The surface this binder covers is a largely hydrophobic face made of an exposed β-strand, the helices flanking it and nearby loops. It belongs to a pyrroline-5-carboxylate reductase family protein from Enterobacteriaceae, and the sequence may represent just one domain. Every structure and binding effect here is a computed estimate, plausible but never measured.

Target: MEKKSGFIGCGNMGKAILGGLIASGQVQPGQIWVYTPSPDKVAALHDQYGINAAQSAQEVAQVADIIFGAVKPGVMVKVLSDVAS

Starting design, a 91-residue minibinder: ERFRSFEVKSPYGGKPLRFEYLSDDKGRLLVEATDGDGNTVIAFMAKNREAFKEAIDLLEEAAEQIRDELSEEAMELIEALLEEARKIAEQ

Predicted complex (target, then binder):
């Protein structure tokens, strides 16, 4: 799979989806960028799965072709707008 | 850019889930599902229609891998999102 995937926010639903994607074999961990507001959580996901730990939602939006999220509505729209600049 | 919205029965009971569609002038597509309190339950975005169709397939496969780990309510939410997202993909 050549497309890069991202996660903005990674609560219980996001972690389940991330685990499912990796388990499916459809996406390699190195093709996934994850950002959460909690650096400890993203570092743990990096250690557990080998995904790329992004430092911002904008980093995910710039890199990824597909983004999953479980964040407030305003956050997702703002991230998309900022990347367009 | 225009967006469509509609409501579906919440698998958690209470207020219906609201689905919103956005398409921007760069061809990016966003589907967002929010609960009746305005909290985003799940969303995904894709840079173009091809990536959007792939995101639907990826989410469906991911959900199958973890079906036994999700509540019936969570699975119903994911399935409702996928059903609506496929309608968008066919436009």
């Amino acid at each position: 799979m050549e497309k890069k995937s991202g996660f903005i926010g990674c609560g219980n639903m996001g972690k389940a989806i991330l685990g499912g994607l990796i388990a499916s074999g459809q996406v390699q961990p190195g093709q996934i960028w994850v950002y959460t507001p909690s650096p400890d959580k993203v570092a743990a996901l990096h250690d557990q799965y080998g995904i790329n730990a992004a430092q911002s939602a904008q980093e995910v939006a710039q890199v990824a072709d597909i983004i999953f999220g479980a964040v407030k509505p305003g956050v997702m729209v703002k991230v998309l707008s900022d990347v367009a600049s | 850019e225009r967006f469509r919205s509609f409501e579906v029965k919440s698998p958690y009971g209470g207020k219906p889930l609201r689905f919103e569609y956005l398409s921007d002038d760069k061809g990016r597509l966003l589907v967002e599902a929010t609960d009746g309190d305005g909290n985003t339950v799940i969303a995904f975005m894709a840079k173009n229609r091809e990536a959007f169709k792939e995101a639907i397939d990826l989410l469906e496969e991911a959900a199958e891998q973890i079906r036994d780990e999700l509540s019936e309510e969570a699975m119903e939410l994911i399935e409702a999102l996928l059903e609506e997202a496929r309608k968008i993909a066919e436009q």

The binder's fourth strand pairs with the target's strand at Ile67 and Gly69. Its first helix lies over target Ile17, Gly20 and Leu21, its third strand faces Met76 and Leu80, and its second helix reaches Met13. Each variant makes one change to the binder and is compared with the working design, the best so far.

With tyrosine in place of Phe44, predicted affinity is lower. Either ring, projecting from the fourth strand, packs against target Phe68, but tyrosine brings a hydroxyl that may be hard to accommodate in nonpolar surroundings. Binder Ile42 also loses contact with target Ile17, and binder Glu61 with Ser24.

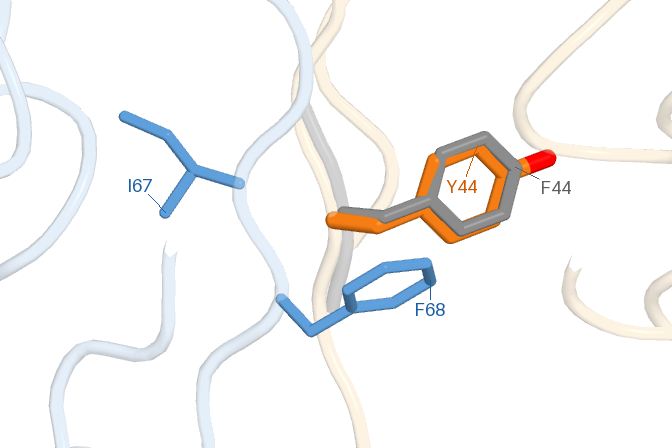
Tyrosine (orange) in place of Phe44 (gray), with target Ile67 and Phe68 in blue. In every panel, a dashed line is a polar contact in that particular model; the text goes by what most predictions agree on, which may be fewer bonds.

Lysine in place of Ala62 ranks far lower. The alanine, in the first helix, sits against target Gly20 and Leu21, whereas the lysine variant cannot be placed on the target with confidence. A glycine lets a neighboring helix come very close, so there is probably no room for a long, charged side chain.

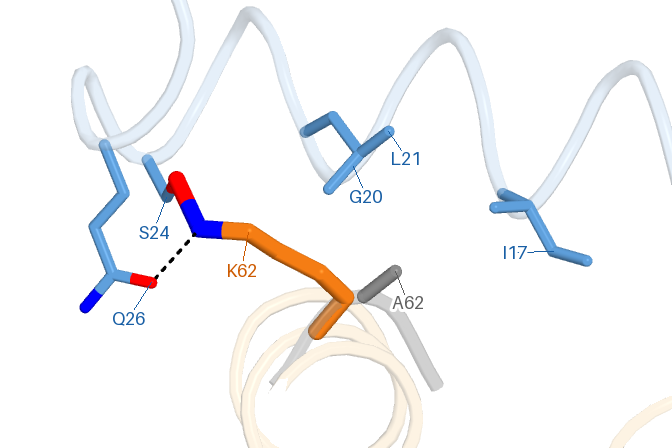
Lysine in place of Ala62, with target Ile17, Gly20, Leu21, Ser24 and Gln26.

Serine in place of Thr34 leaves predicted affinity about the same. Neither side chain at this third-strand position keeps a steady contact with the target, so the missing methyl seems unimportant. Binder Glu61 loses its contact with target Ser24 at no evident cost.

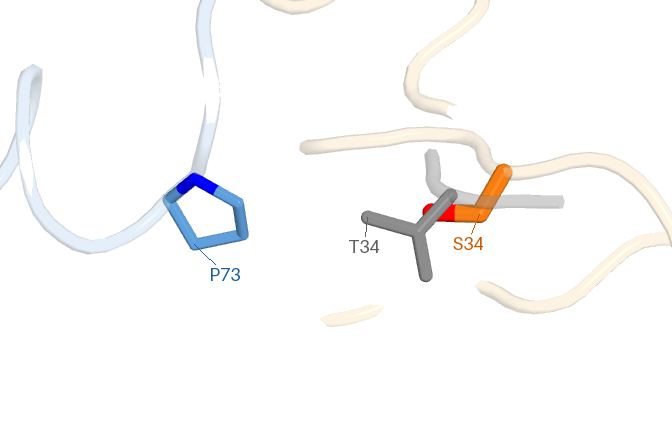
Serine in place of Thr34, with target Pro73.

A variant with asparagine in place of Lys47 ranks about level. The lysine, in the loop after the fourth strand, forms a salt bridge with target Asp65. Asparagine keeps the backbone pairing and packing with Asp65, and trades the salt bridge for hydrogen bonds to Asp65 and the backbone of Ala64, apparently an even exchange.

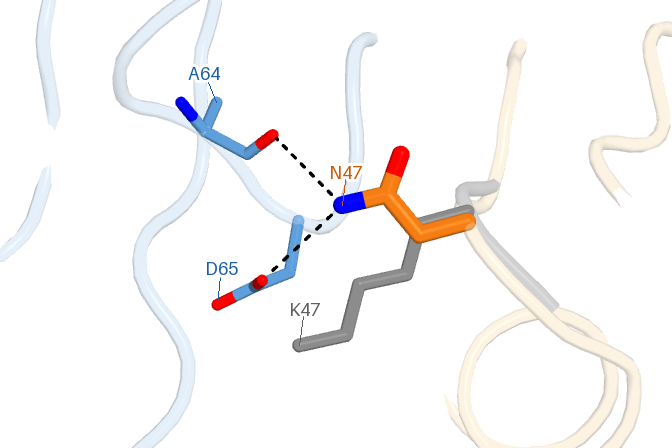
Asparagine in place of Lys47, with target Ala64 and Asp65.

Predicted affinity is essentially unchanged with asparagine in place of Gln65. From the first helix, glutamine spans target Gly20, Ala23 and Ser24, while the shorter amide reaches only Ser24. The lost contacts seem to contribute little.

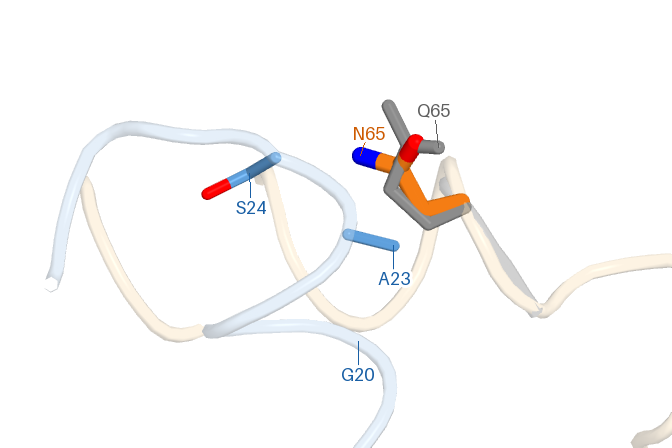
Asparagine in place of Gln65, with target Gly20, Ala23 and Ser24.

Arginine in place of Lys47 makes no real difference to the ranking. It preserves the salt bridge, packing and backbone pairing with target Asp65 and adds a hydrogen bond to the backbone of Ala64. Lysine, asparagine and arginine all share the backbone pairing, which may matter more than the side chain.

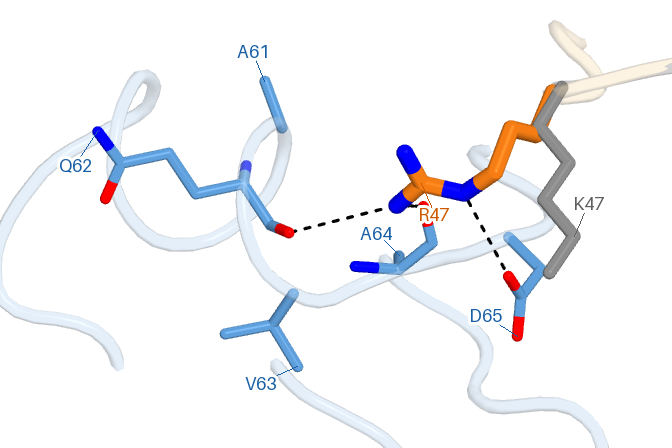
Arginine in place of Lys47, with target Ala61 through Asp65.

With asparagine in place of Leu77, predicted affinity is higher, and this variant becomes the working design. The leucine, in the second helix, only grazes target Met13, and asparagine has no consistent contact at all. The contacts do not explain the gain, though a polar residue may suit a position the target leaves mostly uncovered.

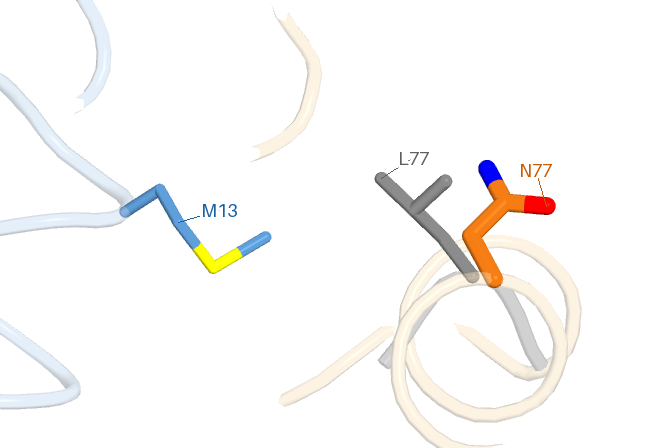
Asparagine in place of Leu77, with target Met13.

Alanine in place of Met45 ranks about the same as the working design. This fourth-strand residue keeps its backbone pairing with target Ile67 but gives up side-chain packing on Ile67 and Leu80. Methionine is flexible, and the cost of holding it still may offset much of what its packing provides.

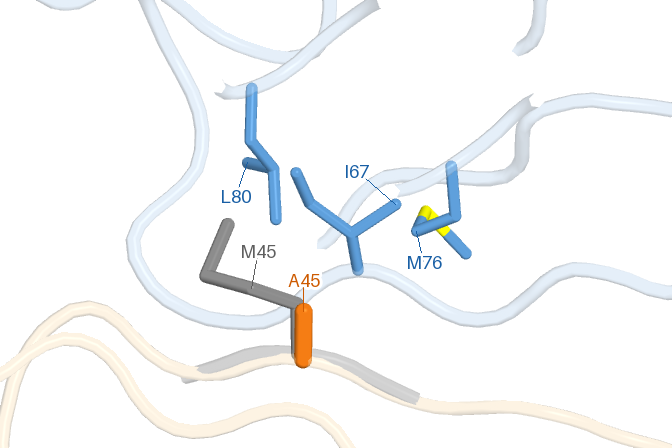
Alanine in place of Met45, with target Ile67, Met76 and Leu80.

Lysine in place of Ile78 lowers predicted affinity. Isoleucine gives the second helix a hydrophobic contact with target Met13, which lysine does not maintain. Binder Leu59 picks up contact with target Phe68, but that apparently does not make up for the loss.

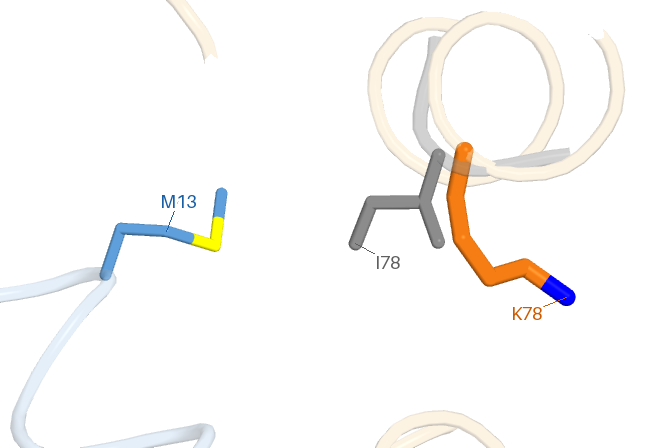
Lysine in place of Ile78, with target Met13.

The variant with leucine in place of Ala55 ranks lower. Alanine, in the first helix, rests on target Ile66, and leucine reaches Phe68 as well. Binder Thr40 gains contact with target Pro73, while binder Ile78 loses Met13. The extra bulk may shift the binder on its target, so more local packing need not mean a better fit.

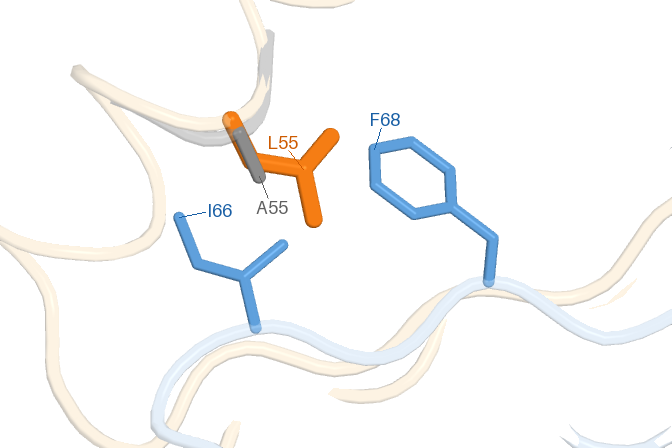
Leucine in place of Ala55, with target Ile66 and Phe68.

Isoleucine in place of Phe44 gives higher predicted affinity and is carried forward alongside Asn77. It still packs on target Phe68, and new contacts appear around it: binder Ala43 with target Gly69, Met45 with target Met76, and Leu59 with target Phe68. A smaller, β-branched residue suits a strand and may let the surfaces settle closer than either phenylalanine or tyrosine allows.

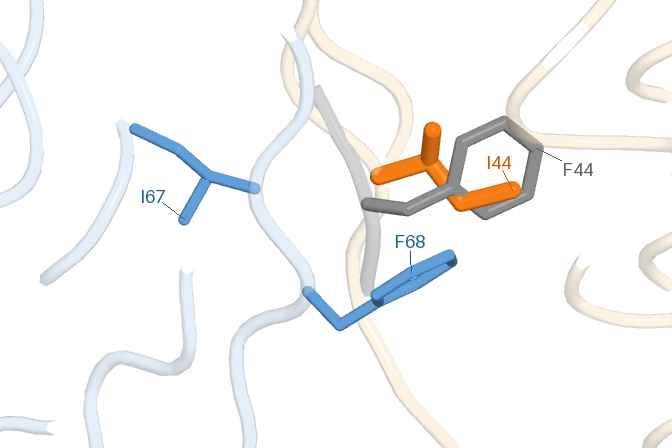
Isoleucine in place of Phe44, with target Ile67 and Phe68.

Predicted affinity is lower with arginine in place of Glu32. In the working design this third-strand glutamate hydrogen-bonds to the backbone of target Gly74, whereas arginine only lies against Pro73. A carboxylate can accept a bond from a backbone NH and arginine's side chain cannot, which may account for the drop. Binder Thr40 gains contact with target Ala70, but binder Leu30 loses Val77 and binder Ala43 loses its packing on Gly69.

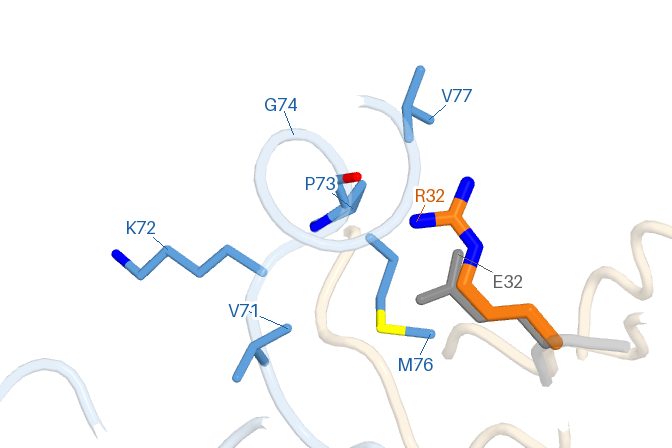
Arginine in place of Glu32, with target Lys72, Pro73, Gly74, Met76 and Val77.

Valine in place of Leu58 ranks lower. Leucine extends from the first helix to target Met1, Leu21, Gln26 and Val27. Valine keeps Met1 and Leu21 and touches Phe68, but misses Gln26 and Val27, while binder Glu61 moves from target Ser24 to Gln26. The shorter side chain probably underfills this hollow, and it is also less favorable in a helix.

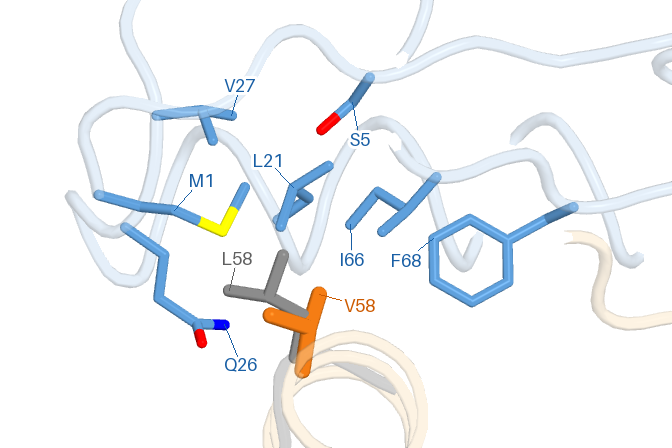
Valine in place of Leu58, with target Met1, Leu21, Gln26, Val27 and Phe68.

With valine in place of Gln65, predicted affinity holds about steady. Valine keeps target Gly20 and Ser24 and loses Ala23. Elsewhere, binder Arg28 meets target Val83, binder Met45 meets Val79, and binder Glu61 swaps Ser24 for Gln26. As with asparagine, the position appears tolerant.

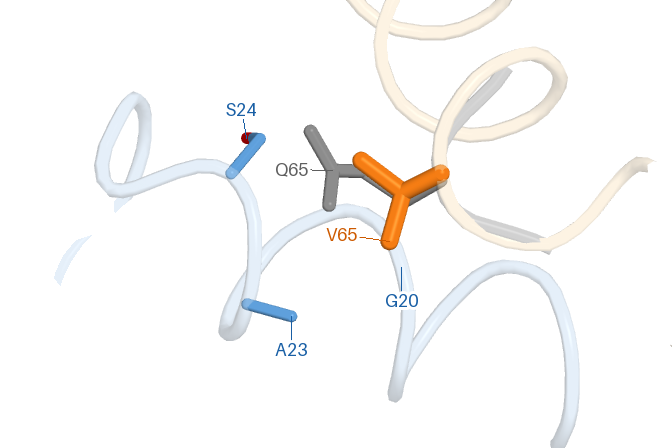
Valine in place of Gln65, with target Gly20, Ala23 and Ser24.

Leucine in place of Met45 ranks higher and joins Ile44 and Asn77 in the working design. Both side chains pack on target Ile67, Met76 and Leu80, with the same backbone pairing, so the contacts alone do not explain the gain. Leucine may fill the space with less flexibility to lose, which would fit methionine's earlier lack of advantage over alanine.

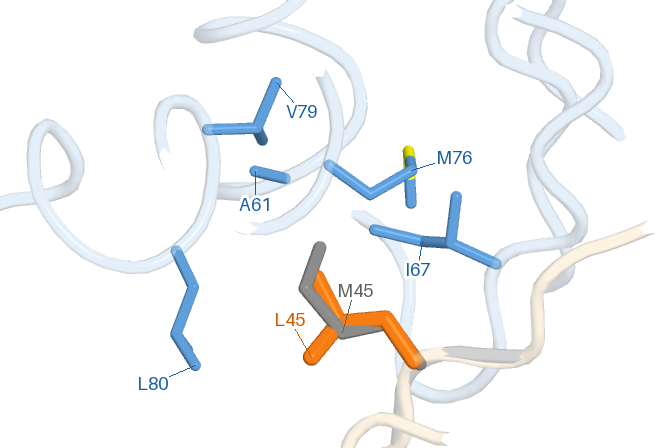
Leucine in place of Met45, with target Ile67, Met76, Val79 and Leu80.

Aspartate in place of Ala74 brings lower predicted affinity. Alanine, in the second helix, only brushes target Met13, while aspartate presses against it, probably an unfavorable setting for a charge. Binder Arg28 gains hydrogen bonds to the backbone of target Leu80 and Val83. However, binder Glu32 loses its bond to Gly74, and binder Leu22 and Ile42 lose their packing on target Leu80 and Phe68, respectively.

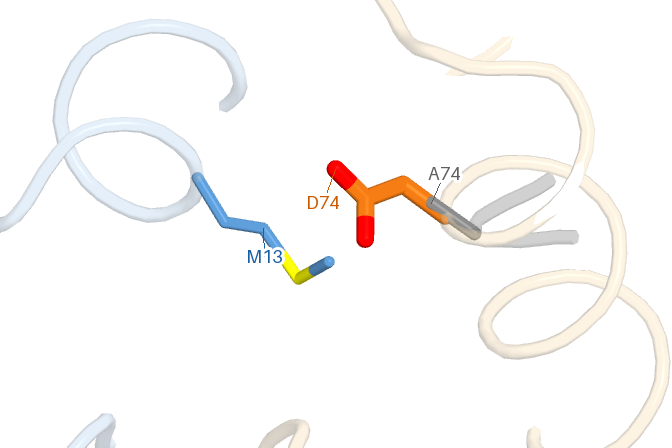
Aspartate in place of Ala74, with target Met13.

The best design overall combines isoleucine in place of Phe44, leucine in place of Met45 and asparagine in place of Leu77. It ranks far higher than the starting design, and its interface is predicted with confidence.

Final design: ERFRSFEVKSPYGGKPLRFEYLSDDKGRLLVEATDGDGNTVIAILAKNREAFKEAIDLLEEAAEQIRDELSEEAMENIEALLEEARKIAEQ

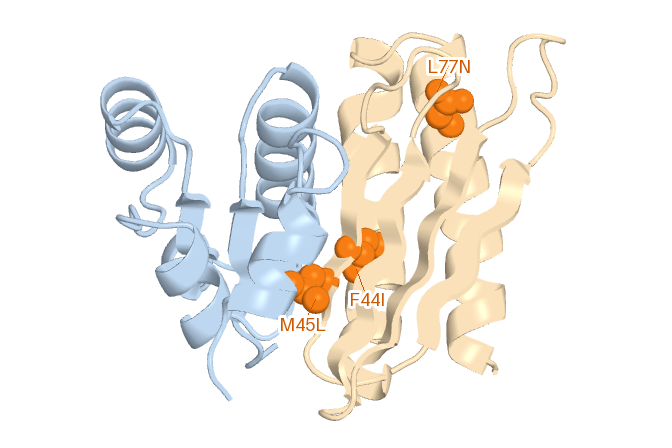
The final complex, with the target in pale blue, the binder in pale orange and the side chains that differ from the start as orange spheres.

Against this target, the predictions favor a binder that pairs its backbone with target Asp65, Ile67 and Gly69 and lines that strand with medium-sized aliphatic side chains. That means isoleucine at binder position 44, in preference to an aromatic ring, against target Phe68, and leucine at 45 against target Ile67, Met76 and Leu80. Along the first helix they favor alanine at 55 and 62, where the fit seems tight, and leucine at 58 to reach target Gln26 and Val27.

At the edges, they favor keeping binder Glu32 for the backbone of target Gly74 and binder Ile78 for target Met13, with polar asparagine at 77. Binder positions 34, 47 and 65 accept the changes tried. The changes predicted to hurt are charges beside target Met13, arginine at binder position 32, tyrosine at 44, extra bulk at 55, a shorter side chain at 58 and, above all, lysine at 62 facing target Gly20.